Q: The target is a resolvase/invertase-type recombinase catalytic domain-containing protein from Lacrimispora.

Target sequence: MKTDNKKSVSRNAWIYCRVASNENNSIEMQRDRLIRFANERGFNIAGISQDIGSGLDFSRKGLAETKKAVCSKNADVVLVFNVSRIGRDTLKTTAYMKELNTLGAEFLSPTDGTIDIDFLEDAISRYYIKELS

Starting minibinder: MTLIEKAKKIIRKKATNIQYQEAVLKFIDEGKNANSEEELKELEFEIVSENFTEDESDEVVELIFMFYKLKKEFEEEQQ

Backbone model:
């Protein structure tokens, strides 16, 4: 028997892209970079969603498609170029990532690696250290 | 030097544009006085969304995330 490899070695990645306006094929460039990243890491690409729209609008269809993929267990990793692609509101962006993380997904970026969502959430939820003054 | 001032020093080095730098520093200075999560959200909107295009705001948002991470990292180093 030649293969004893376990099926869970490869991870299922979902690619999410966003641009405010799709001039000069900017969303295609973002997508292509994330496809290369997924291939370099040996991920199985389960799907791609994308939005052309404001980073302030968290009702974007691509974000909903990403969440659906995680909820249905089609993906356990979400790839974004950087965190700002998810949104322009740091609190809502962190909340979105935490929700999907609770559903079983990690977030990765080619520039930042694994996004430590719990660390970020804790950092934001503490406004400032009161006892230092 | 306070933890906030240490973080600001790094932000000044990382920012590629003085207007982005000034926006993030203003967020830091005013955000420490926020009394709720909602006040912090409102401040971020005023500083980021009212002053920058969507494309410009990418760096500003990334610098705000960097500030949060630096502040927490420095807090942990002091414990």
């Amino acid at each position: 028997m030649k293969t004893d490899n376990k099926k869970s070695v490869s991870r299922n990645a979902w690619i999410y892209c966003r641009v405010a306006s799709n001039e000069n094929n900017s969303i295609e460039m973002q997508r292509d970079r994330l496809i290369r990243f997924a291939n370099e890491r040996g991920f199985n690409i389960a799907g791609i969603s994308q939005d052309i729209g404001s980073g302030l609008d968290f009702s974007r269809k691509g974000l909903a498609e990403t969440k659906k993929a995680v909820c249905s267990k089609n993906a356990d990793v979400v790839l974004v170029f950087n965190v700002s692609r998810i949104g322009r509101d740091t609190l809502k962006t962190t909340a979105y990532m935490k929700e999907l993380n609770t559903l079983g997904a990690e977030f990765l970026s080619p520039t930042d690696g694994t996004i430590d969502i719990d660390f970020l959430e804790d950092a934001i939820s503490r406004y400032y250290i009161k006892e230092l003054s | 030097m306070t933890l906030i001032e240490k973080a600001k020093k790094i932000i000044r080095k990382k920012a590629t544009n003085i207007q982005y730098q000034e926006a993030v520093l203003k967020f830091i200075d005013e955000g420490k006085n926020a009394n709720s999560e909602e006040e912090l959200k409102e401040l971020e909107f005023e500083i980021v969304s009212e002053n920058f295009t969507e494309d410009e705001s990418d760096e500003v948002v990334e610098l705000i995330f960097m500030f949060y991470k630096l502040k927490k990292e420095f807090e942990e180093e002091q414990q």

All structures and outcomes here come from a prediction model, and real binding may differ.

What does K72→G, in the binder's fourth helix, do?

A: It improves predicted binding and becomes the baseline. The lysine lies against the target's F119, D122 and A123 and forms a salt bridge with D122, but also sits near the positive R126. Glycine only grazes this patch, and the binder's E76 meets F119 as K69 leaves it. Relief from charge repulsion may outweigh the lost bridge.

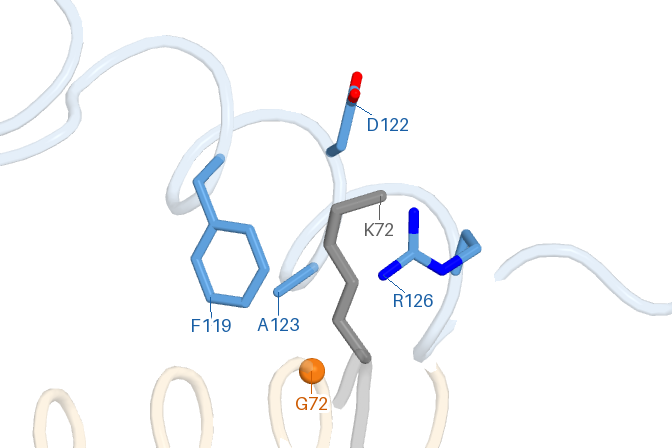
K72→G near target F119, D122, A123 and R126, with the old side chain gray, the new one orange and target residues blue. Each close-up shows one of several predicted models, with close polar atoms joined by dashes; a bond that most other predictions lack is treated as absent in the text.

Q: What about F65→N with G72→I, on the same helix?

A: The pair badly underperforms in silico, with no reliable placement on the target. F65 nestles among the target's V83, T90, T93 and L120, a largely nonpolar patch that a small amide would fill poorly. Isoleucine also restores bulk at 72, so either swap could be responsible.

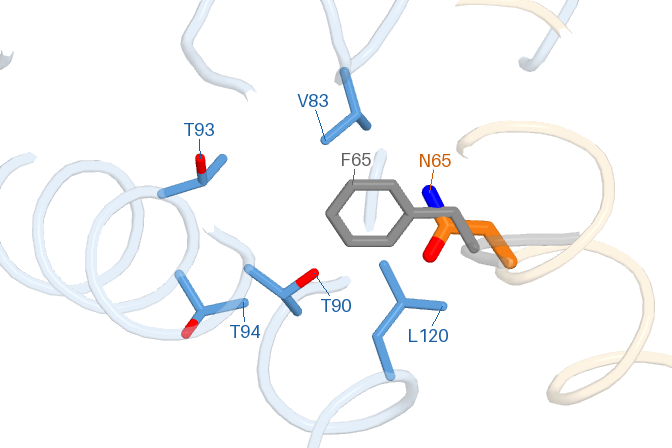
F65→N among target V83, T90, T93 and L120.

Q: And N35→G with S36→W, in the loop before helix 3?

A: Predicted binding is sharply reduced, and the model cannot settle on a pose. Both original residues merely brush the target's Y128, with N35 also near K130, so these contacts explain little. The swaps might disturb the loop's shape.

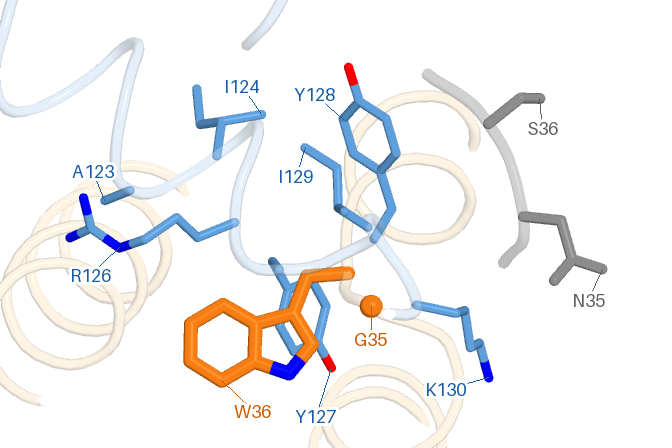
N35→G and S36→W, overlaid on the baseline pose near target Y127, Y128 and K130.

Q: How does S36→E fare alongside E44→Y in helix 3?

A: This variant is predicted to bind much worse, and its placement is uncertain. E44 hydrogen-bonds to the side chain and backbone of the target's T90, despite the like-charged D89 nearby. A tyrosine ring may not fit there, though the loop swap could also contribute.

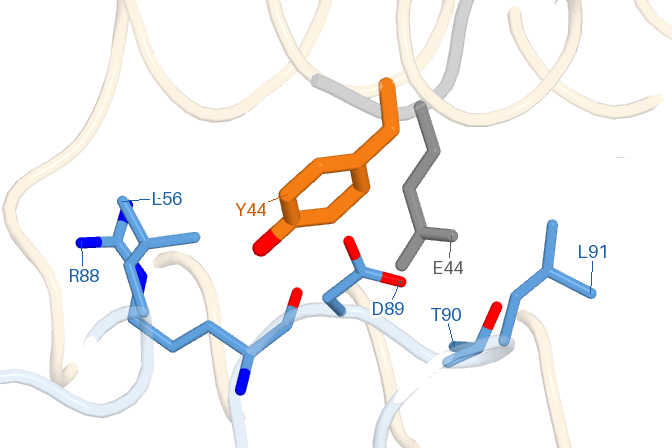
E44→Y, overlaid on the baseline pose near target R88, D89 and T90.

Q: What happens with E54→R, at the start of helix 4?

A: Predicted binding is reduced, with no dependable pose. E54 forms a salt bridge with the target's R88 and hydrogen-bonds to S54 and the G55 backbone. Reversing the charge probably turns attraction to R88 into repulsion.

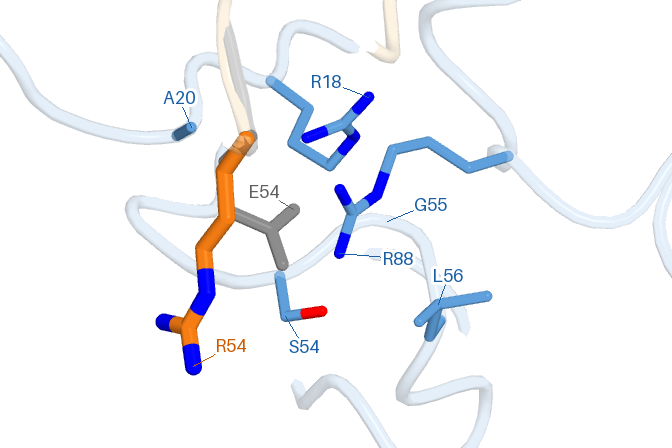
E54→R near target S54, G55 and R88.

Q: And E62→Q, further along that helix?

A: Predicted binding is essentially unchanged, so the baseline stays. Glutamine keeps the hydrogen bonds to the backbone of the target's V83 and S84, and replaces an unfavorable approach to D112 with a hydrogen bond. The binder's E44 and S57 lose some packing, perhaps offsetting that gain.

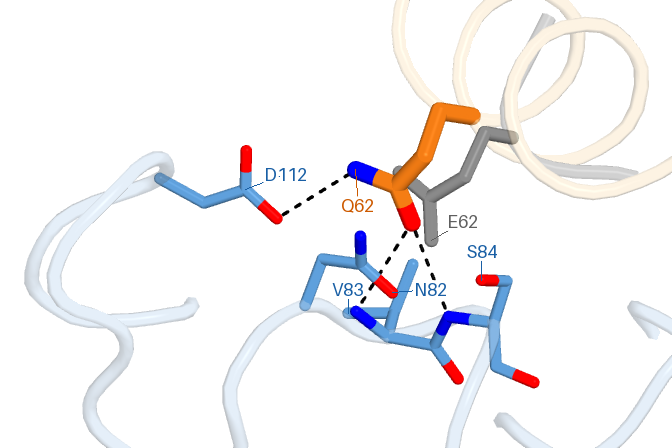
E62→Q beside target N82, V83, S84 and D112.

Q: What does Y68→R do, also in helix 4?

A: It underperforms by a wide margin in silico and yields no trustworthy pose. The tyrosine rests against the target's A123, I124 and Y127. A flexible, charged arginine likely suits this hydrophobic surface poorly.

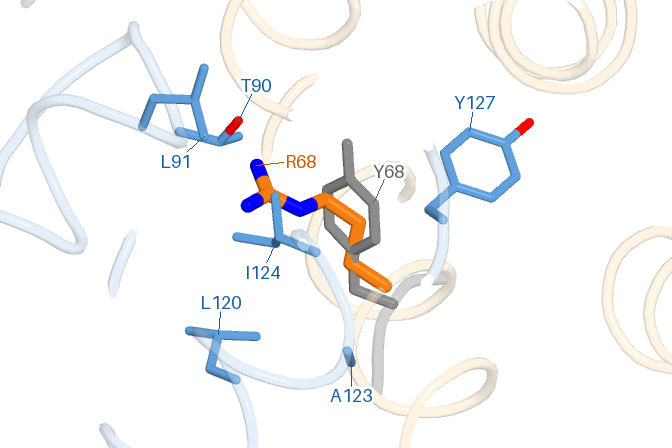
Y68→R, overlaid on the baseline pose near target A123, I124 and Y127.

Q: What about E44→W on its own?

A: Predicted binding drops steeply, and the model finds no convincing arrangement. Tryptophan cannot reproduce the carboxylate's hydrogen bonding to the target's T90 and may crowd that site. This suggests that tyrosine here could have been enough to harm the earlier pair.

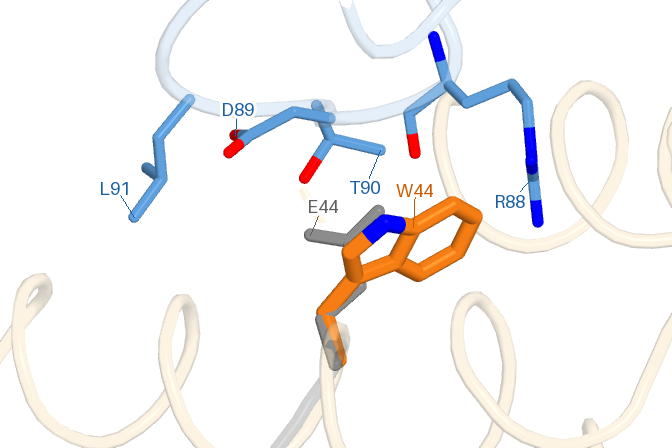
E44→W, overlaid on the baseline pose near target R88, D89 and T90.

Q: How does E37→P in helix 3 fare with S57→A in helix 4?

A: Together they outperform the baseline in silico, and both carry forward. Proline keeps contact with the target's Y128 and adds L91, while alanine still touches R88 but gives up serine's hydrogen bond. Elsewhere, the binder's S49 bonds to R88, K41 pairs with D89 and D55 bonds to the A20 backbone, while E44 leaves D89. The gain may reflect this wider resettling and cannot be assigned to either swap.

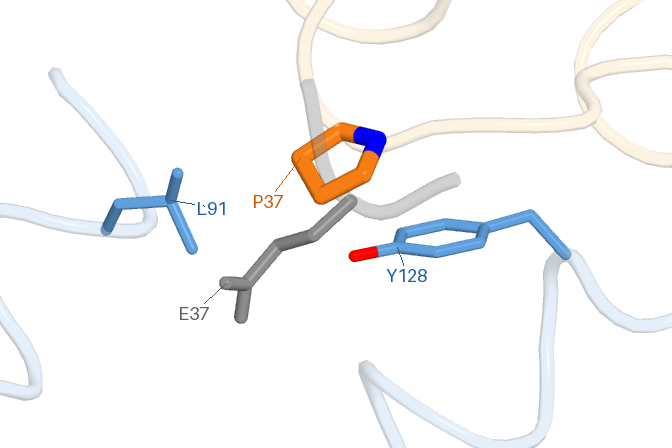
E37→P beside target L91 and Y128.

Q: And K71→E, in helix 4?

A: It is predicted to bind worse. Glutamate gains a salt bridge with the target's K130 but loses lysine's contact with Y127, and the binder's E75 no longer pairs with R126. The new bridge apparently does not make up for those losses.

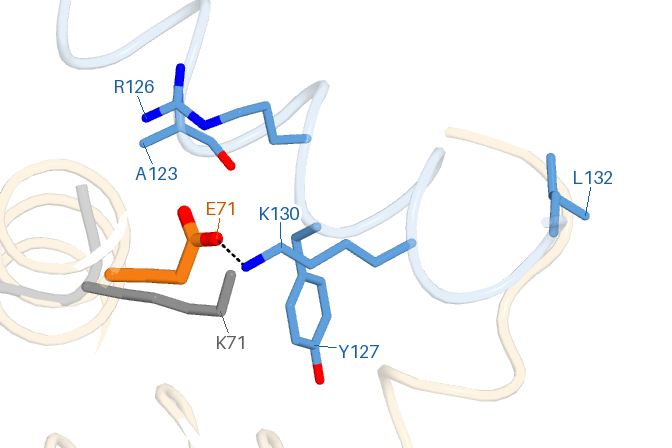
K71→E near target R126, Y127 and K130.

Q: What comes of P37→E with Y68→F?

A: Predicted binding is reduced. Glutamate hydrogen-bonds to the target's Y128, and phenylalanine adds T90 and A123 to its neighbors I124 and Y127. However, the binder's E59 loses its bridge to R85, while E44 and K71 approach the like-charged D89 and R126. These indirect costs may dominate, but neither swap is isolated.

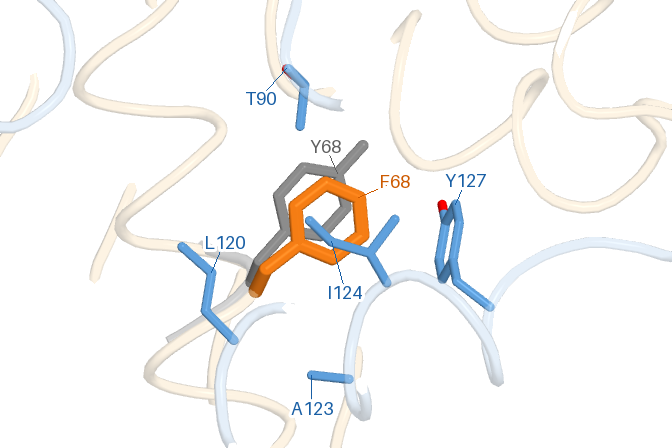
Y68→F among target T90, A123, I124 and Y127.

Q: What about G31→K in helix 2 with D58→S in helix 4?

A: The variant falls far behind the baseline in silico. Lysine gains a hydrogen bond to the target's Y127, but serine replaces D58's salt bridges to R18, R85 and R88 with hydrogen bonds to R18 and R85. The binder's D55 also loses bonds to A20 and S21. Removing an acid from this arginine cluster is a plausible cause, though the lysine may share the blame.

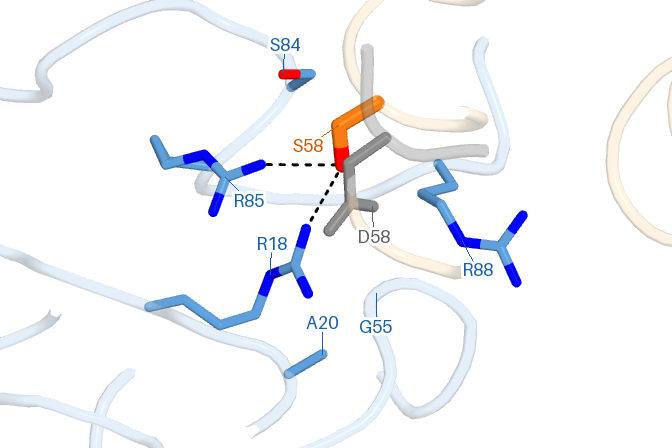
D58→S near target R18, R85 and R88.

Q: And E44→D with A57→L?

A: Predicted binding is greatly reduced. In this baseline E44 forms a salt bridge with the target's R88, whereas the shorter aspartate bonds to T90 instead. Leucine still touches R88, but the binder's S49 loses its bond there. Shorter reach, added bulk or both may upset the network around that arginine.

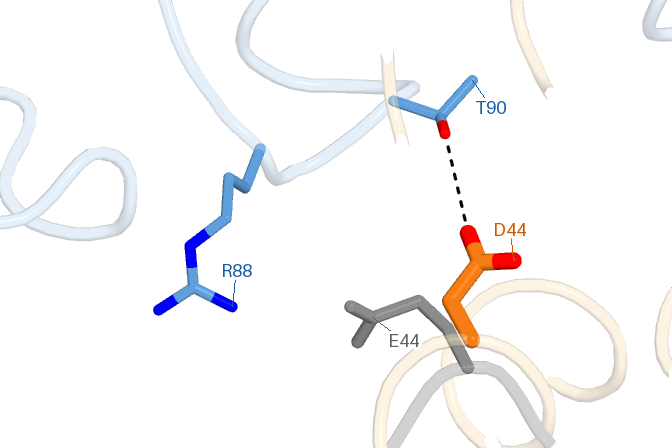
E44→D near target R88 and T90.

Q: How do E59→N and E75→D, both in helix 4, fare?

A: Predicted binding stays about level, and neither is kept. The salt bridges from E59 to the target's R85 and from E75 to R126 disappear, and neither replacement makes a lasting contact. Those bridges seem dispensable, perhaps because they are exposed to water.

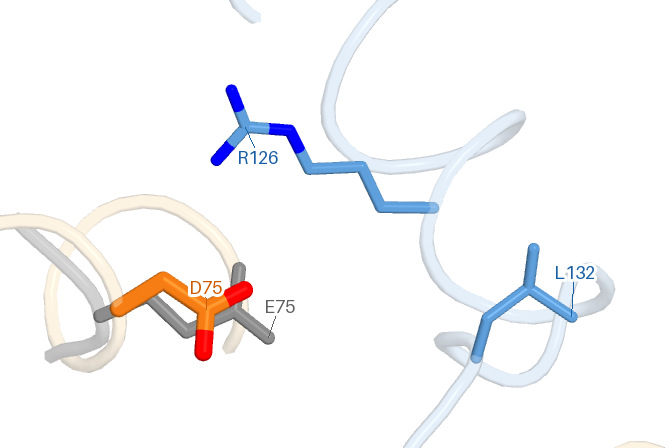
E75→D near target R126 and L132.

Q: What does P37→W do together with E62→Q?

A: The pair strongly outperforms the baseline in silico and replaces it. Tryptophan lies against the target's T90, L91, L132 and S133, and its backbone hydrogen-bonds to that of S133. The binder's Y68 gains a bond to Y128, although K41 and K71 lose their contacts with D89 and Y127. Glutamine keeps the bonds to V83 and S84 without a like charge near D112. Its earlier neutral result points toward tryptophan, but that was on another baseline, so the credit remains uncertain.

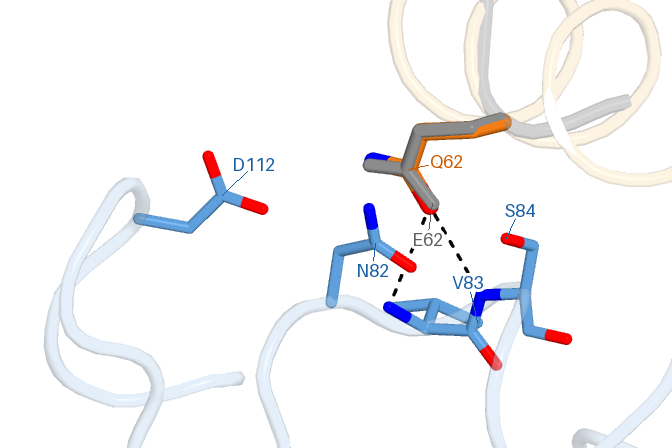
E62→Q beside target N82, V83, S84 and D112.

Q: And E44→V?

A: It is predicted to bind far worse, with no credible pose. Valine cannot form the salt bridge to the target's R88. Since small and large replacements both fare poorly, glutamate's combination of reach and polar bonding probably matters more than size alone.

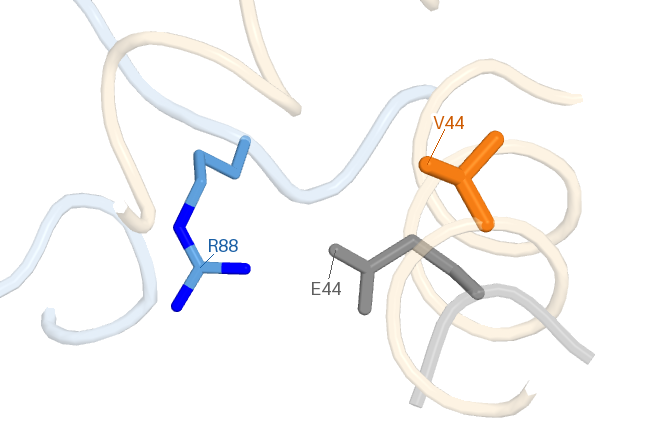
E44→V, overlaid on the baseline pose near target R88.

Q: Which design comes out best overall?

A: The one carrying E37→W, S57→A, E62→Q and K72→G. It is predicted to bind far better than the start, with a confidently modelled interface.

Final sequence: MTLIEKAKKIIRKKATNIQYQEAVLKFIDEGKNANSWEELKELEFEIVSENFTEDEADEVVQLIFMFYKLKGEFEEEQQ

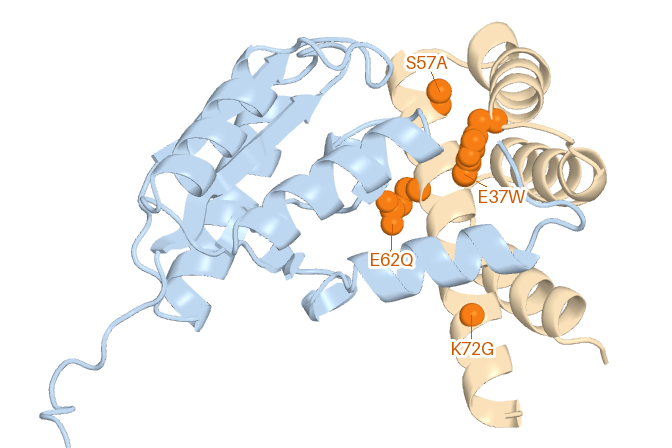
The final complex, with the target pale blue, the binder pale orange and side chains that differ from the start as orange spheres.

Q: What does this target want from a binder?

A: The predictions favor acids facing the target's R18, R85 and R88: glutamate at binder positions 44 and 54 and, judging from a paired swap, aspartate at 58. Position 62 accepts glutamate or glutamine for bonding to the V83 and S84 backbone.

They also favor aromatic rings on the hydrophobic surfaces: F65 against the target's V83 and L120, Y68 against I124, Y127 and Y128, and W37 against L91 and L132. The evidence for F65 and W37 comes from paired swaps, as does that for a small residue at 57. Glycine is preferred to lysine at 72.

The predictions argue against replacing E44, placing a positive charge at 54 or 68, or putting glutamate at 71, and they suggest caution with the loop at 35 and 36. Salt bridges are not equally valuable in these models: those around the target's R88 appear central, while those from binder positions 59 and 75 can go with little predicted cost.